The site's most distinctive residue was a loop histidine, the last in the zinc-binding motif of the target, a zinc-dependent peptidase from the Bacteroidota/Chlorobiota group.

Target sequence: MSPVILVPLVPVQEEIVHELSIPLADVFHTTVVIESSIRGLVDRVYDFSRAQYNSTQLLTELLRRSDGISKILGITSVDLFIPVLTYVFGEAQLNGTVAVMSTYRLDDSIYGLPPDNIKFFERSLKEAVHELGHTFGLLHCEHYDCAMHSSTTVDDIDVKGATLCHECMRKIGIVK

Starting minibinder: VNEFDLEGFTLDELIEYIEQLKEELKGRDIDEEDFEGYEEMDSEEAREAIERILRKYARYFAF

Here is the predicted structure of the unmutated complex.
């Protein structure tokens, strides 16, 4: 299995990046390392008319830092979009080397609710597994409890699991 | 939350995006009729087509 590199893209909750390492290593049966945070990279992709950050352009910026072997997950707290959507939780290269995710809409405080660190961690893990799954070649999965099941709202994330179903595990070669 | 934001696009931009979706889905198991006549659509038709394509073929997109 290709190693995974987590890249904190400032601004970001640094603690969440550290908390994801062991669970992601367990899900993908590979090593997970954290690189030094990068400042200023997300600012290059800010869109003033949207007041959001362009996720596809951020992927392109991150791709320039790829070694072509490792799976890179950029993690940031800024709000991401793709032009035809109101927002995304993340985006990935299908069967590629780079992905990005945002914790912005995973934090209950943006919905006017008290912070919930357990739920924030669970959501972040589900989203991280999802985007990394795409880099390993996984499409969206029809099983509602699989992390590869597509999600349009944070409630959709809350109803699925943080692991891959057996079929998805088989497709990426971590089980027979 | 409204997942689509298509109101700010010109017709030419919408048609171009349908072409990009068609190319991205090339080689996948799709109904060719979903892409018939898109060059003759008005803006409302093009927006509706984009939403249908993105929902119907969501499996193949990595976002």
């Amino acid at each position: 299995m290709s190693p995974v590199i987590l890249v904190p893209l400032v601004p970001v909750q640094e603690e969440i990046v550290h908390e994801l390492s062991i669970p992601l290593a367990d899900v993908f049966h590979t090593t997970v390392v954290i690189e030094s945070s990068i400042r200023g990279l997300v600012d290059r992709v800010y869109d003033f008319s949207r007041a959001q950050y362009n996720s596809t352009q951020l992927l392109t910026e991150l791709l320039r830092r790829s070694d072509g072997i490792s799976k890179i997950l950029g993690i940031t707290s800024v709000d991401l979009f793709i032009p035809v959507l109101t927002y995304v939780f993340g985006e990935a290269q299908l069967n590629g080397t780079v992905a990005v995710m945002s914790t912005y809409r995973l934090d209950d405080s943006i919905y006017g609710l008290p912070p919930d660190n357990i739920k924030f961690f669970e959501r972040s893990l589900k989203e991280a597994v999802h985007e990394l799954g795409h880099t390993f070649g996984l499409l969206h999965c029809e099983h509602y409890d699989c992390a590869m099941h597509s999600s349009t709202t944070v409630d959709d994330i809350d109803v699925k699991g943080a692991t891959l179903c057996h079929e998805c595990m088989r497709k990426i070669g971590i089980v027979k | 939350v409204n997942e689509f934001d298509l109101e700010g696009f010109t017709l030419d931009e919408l048609i171009e995006y349908i072409e990009q979706l068609k190319e991205e889905l090339k080689g996948r198991d799709i109904d060719e009729e979903d892409f018939e006549g898109y060059e003759e659509m008005d803006s409302e038709e093009a927006r509706e087509a984009i939403e249908r394509i993105l929902r119907k073929y969501a499996r193949y997109f990595a976002f």

That histidine, H140, hydrogen-bonded to the backbone near the binder's C-terminus, while the binder's N-terminal loop ran along the target's V84, L85 and T86. All structures and binding changes here came from computation, not laboratory measurement. Each round altered the best binder so far, called the parent sequence.

## Round 1

E3D+F4Q was predicted to diminish binding greatly. In the N-terminal loop, E3 had paired its backbone with the target's T86, and F4 had rested against L85. The variant could not be placed reliably, perhaps partly because polar glutamine covers a leucine poorly.

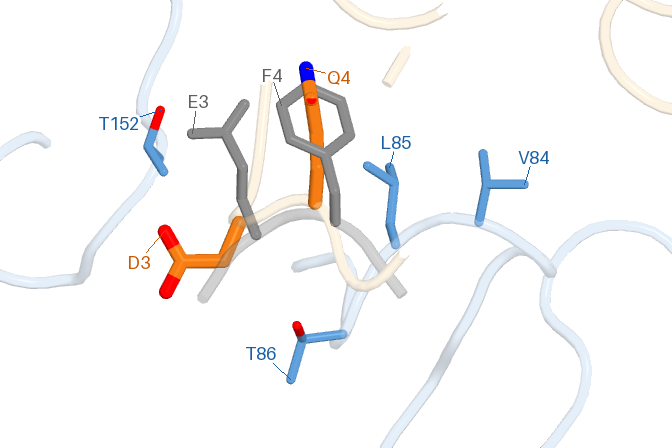
E3D+F4Q near the target's V84, L85, T86 and T152, with old side chains gray, new ones orange and target residues blue. The close-ups each come from a single predicted structure, whose polar contacts are dashed; the text follows the consensus of the predictions, so the two can differ.

## Round 2

F4V+F63Y came out behind in the prediction. The smaller valine only grazed the target's V84 and L85, and the binder's D5 lost its salt bridge to the target's R50. Terminal Y63 kept phenylalanine's packing and added a backbone hydrogen bond to H140, so the loss more plausibly arose at position 4.

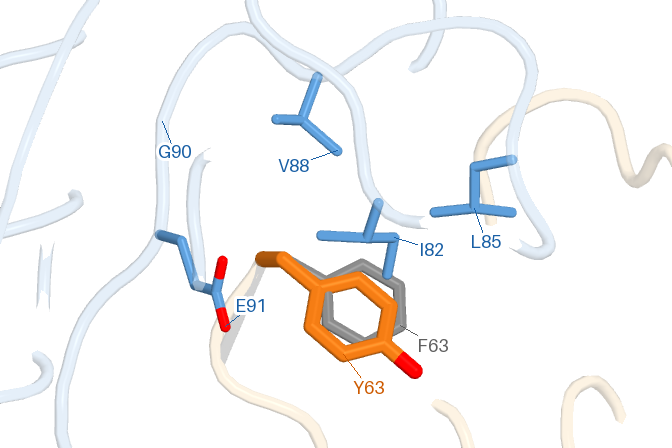
F63Y beside the target's I82, L85, V88, G90 and E91.

## Round 3

D5N+R28F was predicted to boost binding and became the parent sequence. N5 gave up the salt bridge but kept its backbone bond to the target's V84 and gained contact with L85. In another loop, F28 settled against the target's L94, which arginine had hardly reached. Added nonpolar contact may have outweighed the lost charge pair.

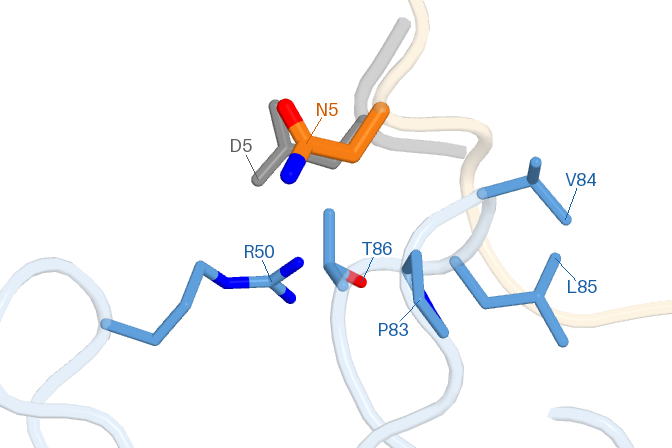
D5N with the target's R50 and P83 through T86.

## Round 4

For F9V+A58G, predicted binding was far weaker. Loop residue F9 had covered the target's P83, and A58 in the second helix had bonded to H140 through its backbone. No dependable complex emerged. Valine has less reach and glycine can loosen helices, so either could have contributed.

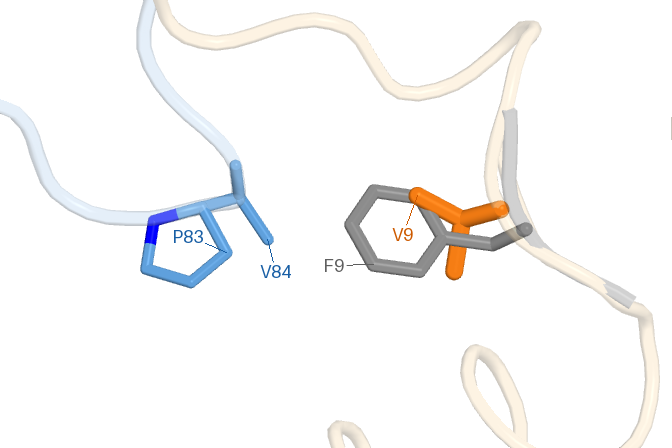
F9V, overlaid on the earlier design's pose, near the target's P83 and V84.

## Round 5

N5V+F28N was computed to be unfavorable. V5 reproduced asparagine's contacts, whereas small, polar N28 let go of the target's L94. This suggested that the ring at position 28 had been useful.

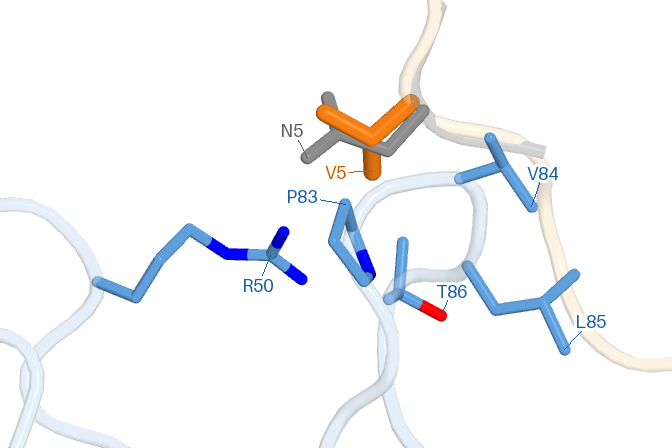
N5V alongside the target's R50 and P83 through T86.

## Round 6

L54Q+Y60P fell far behind in the prediction. Within the second helix, L54 had brushed the target's V84 and Y60 had leaned on L139. The variant's placement was uncertain, but proline removes an aromatic ring and may have distorted the backbone approaching H140.

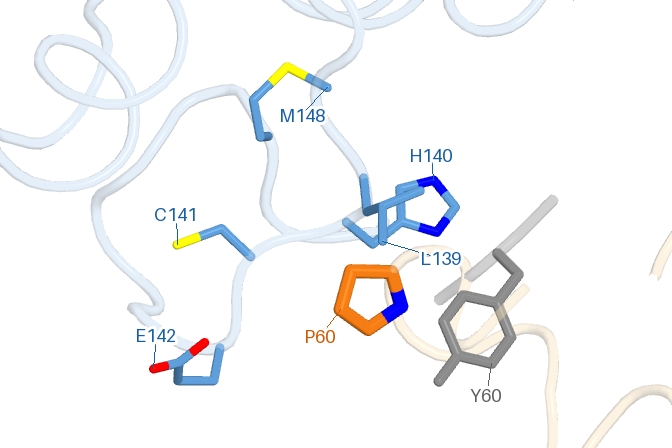
Y60P, superposed on the earlier pose, by the target's L139, H140, C141, E142 and M148.

## Round 7

L6F+R59K+A62P+F63Y was predicted to bind more tightly, and all four substitutions were carried forward. F6 still lay against the target's V84. K59 preserved arginine's contacts without its close approach to the target's like-charged K171. P62 added packing on L94 and may have stiffened the tail, while Y63 again bonded to H140.

Elsewhere, the binder's Y17 gained a hydrogen bond to the target's P83 backbone, and its I50 reached V84. No single substitution could be credited.

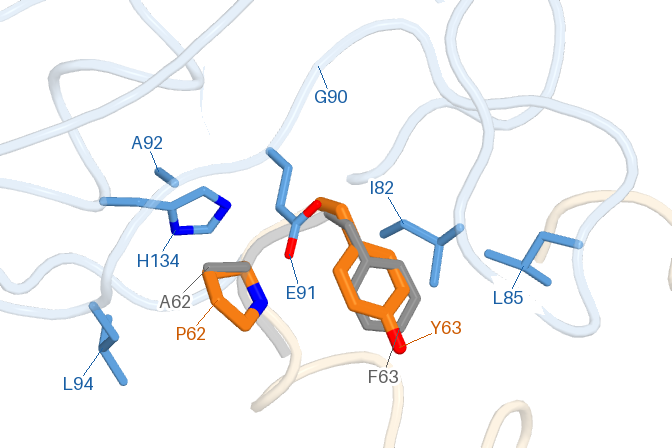
F63Y+A62P among the target's I82, L85, G90, E91, A92, L94 and H134.

## Round 8

With N5E+Y63E, predicted binding diminished sharply. N5 had touched the target's R50 and T86, and Y63 had nestled against I82, L85 and E91. The variant had no trustworthy pose. A carboxylate at 63 would presumably be unwelcome beside nonpolar residues and another glutamate.

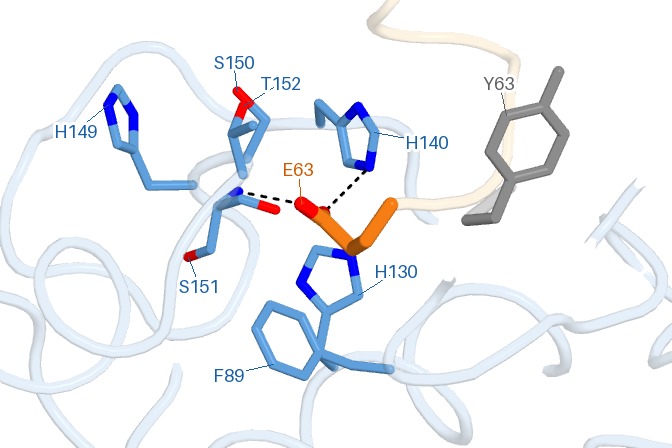
Y63E with the target's F89, H130, H140 and H149 through T152.

## Round 9

K59R+Y63L left predicted binding essentially unchanged, and the parent sequence stayed. R59 again approached the target's K171. L63 lost L85 but retained I82 and E91, adding a backbone bond to H130. Position 63 apparently did not require a ring.

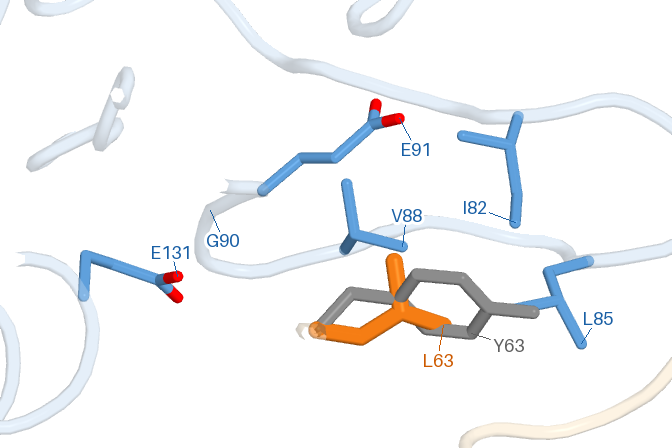
Y63L near the target's I82, L85, V88, G90, E91 and E131.

## Round 10

L54M+A58W came out ahead in the prediction, giving a new parent sequence. Flexible M54 packed against the target's V84 and L85, which leucine had only skimmed. W58 kept the backbone bond to H140 and laid its broad ring against that histidine and L85. Together they seemed to fill spare room along the second helix.

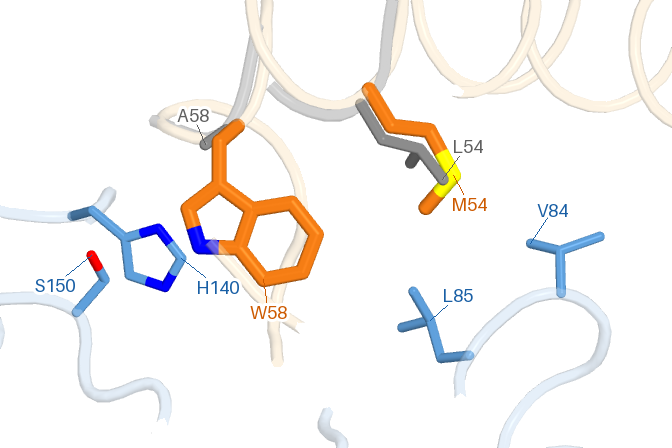
L54M+A58W next to the target's V84, L85, H140 and S150.

## Round 11

V1I+E3F+F4L+I50L was computed to be strongly unfavorable. I1 lost the backbone bond to the target's T152, and the binder's L4 and L50 both drew away from V84. Its Y17 also lost the bond to P83. F3 gained contact with the target's L85, Y87 and T152, evidently too little to compensate.

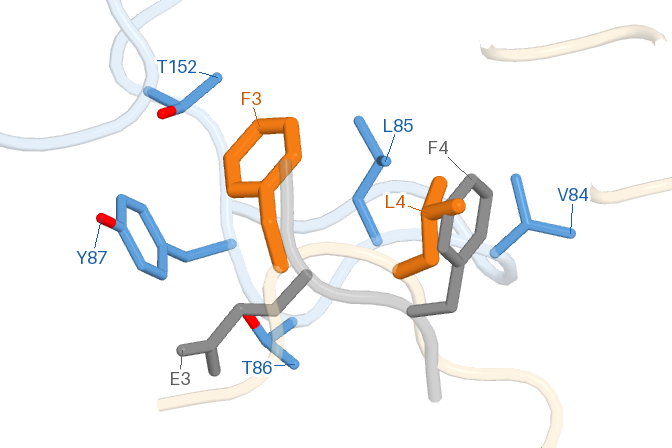
E3F+F4L along the target's V84 through Y87 and T152.

## Round 12

F4L+F28L+M54Q+F61M was predicted to bind much more weakly. L4 held the target's V84 but lost L85, L28 scarcely met L94, and polar Q54 left the interface. In the tail, M61 lacked phenylalanine's backbone bond to H140. The damage was probably spread across both ends of the site.

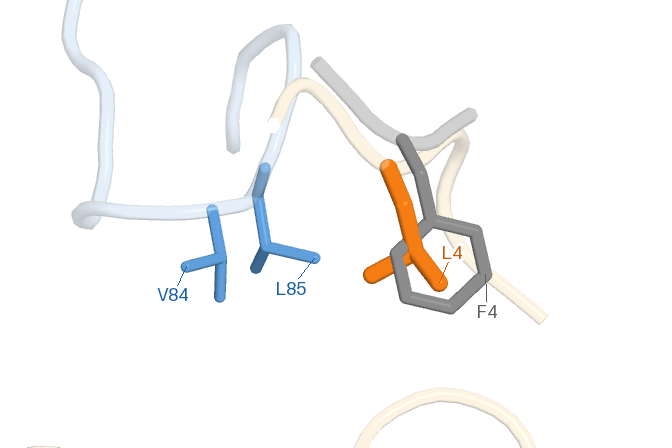
F4L beside the target's V84 and L85.

## Round 13

The prediction put F4T+N5Y+Y17F+K59R behind the parent sequence. T4 made only glancing contacts, and F17 in the first helix lacked the hydroxyl that had bonded to the target's P83. These losses seemingly outweighed Y5's new packing on the target's R50 and L85 and R59's extra bond to H140, which came with renewed proximity to K171.

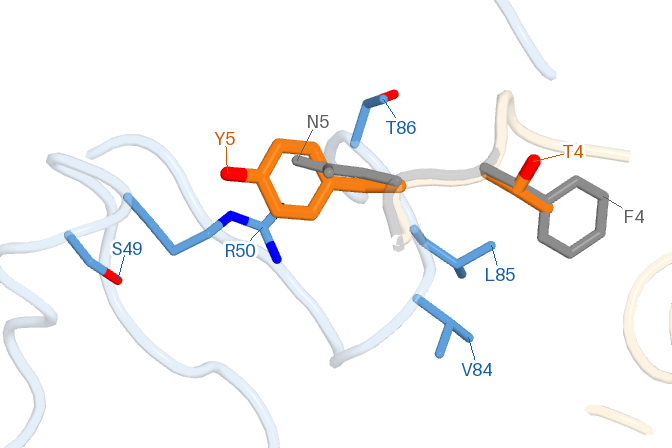
N5Y+F4T with the target's S49, R50, V84, L85 and T86.

## Round 14

F4Y+F9A+Y17E+K59M was predicted to diminish binding severely. Y4 kept the target's L85 but lost V84, A9 no longer reached the target, E17 lost P83, and M59 lost L139. Stripping much of the aromatic cover from P83 and V84 was a likely cause.

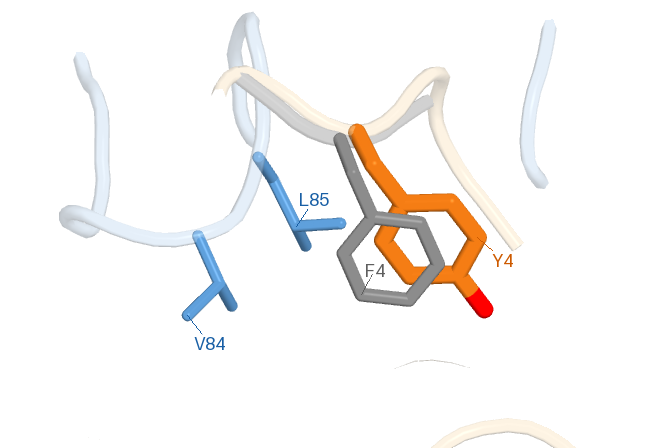
F4Y by the target's V84 and L85.

## Round 15

E3R+F9Y came out level in the prediction and was not kept. R3 preserved the backbone bonds to the target's T86 and reached Y87 and T152. Y9 retained the ring's packing and bonded to V84's backbone. The binder's I50 and M54 both slipped off V84, possibly cancelling those gains.

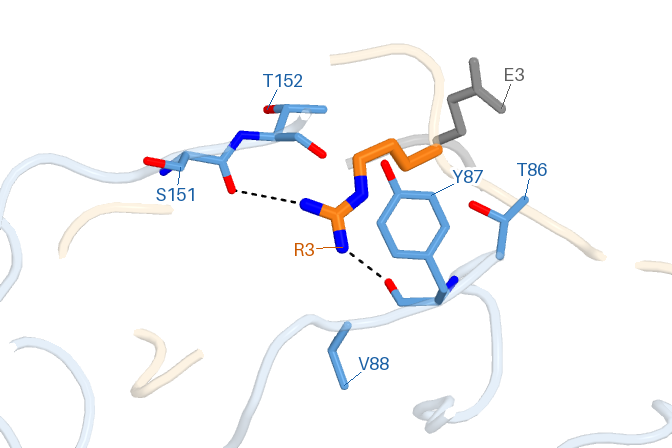
E3R near the target's T86, Y87, V88, S151 and T152.

## Round 16

E3D+F6H was computed to be unfavorable. D3 matched glutamate's contacts, but the more polar H6 left the target's V84. The binder's F4 also lost V84, and Y17 lost P83, suggesting that F6 had supported the surrounding aromatic cluster.

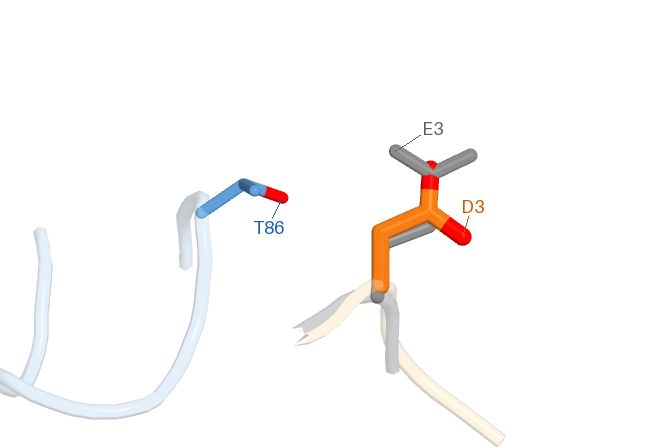
E3D beside the target's T86.

## What the predictions favored

The best design came from round 10. It carried D5N+L6F+R28F+L54M+A58W+R59K+A62P+F63Y and was predicted to bind far more tightly than the start, with a confidently modelled interface.

Final sequence: VNEFNFEGFTLDELIEYIEQLKEELKGFDIDEEDFEGYEEMDSEEAREAIERIMRKYWKYFPY

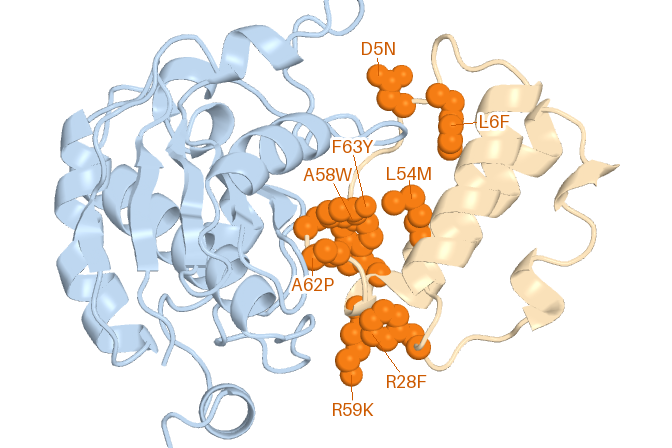
The final complex, with the target pale blue, the binder pale orange and side chains that differ from the start as orange spheres.

Because substitutions came in groups, individual preferences remained inferences. The predictions favored broad nonpolar cover over the target's P83, V84 and L85: phenylalanine at binder positions 4 and 6, an aromatic ring at 9, tyrosine with its hydroxyl at 17, isoleucine at 50, methionine at 54 and tryptophan at 58. Positions 3 and 5 paired with the target's T86 and V84 through their backbones, bonds that survived several side-chain changes.

At the other end, the favored binder set F28 and P62 against the target's L94, K59 and Y60 against L139, and tyrosine or leucine at 63 against I82, with backbone bonds to H140 and A92 holding the tail. The changes to avoid were those that shrank these nonpolar contacts or made them polar, along with glycine at 58, proline at 60 and glutamate at 63. Every variant that replaced F4 came out behind in the prediction.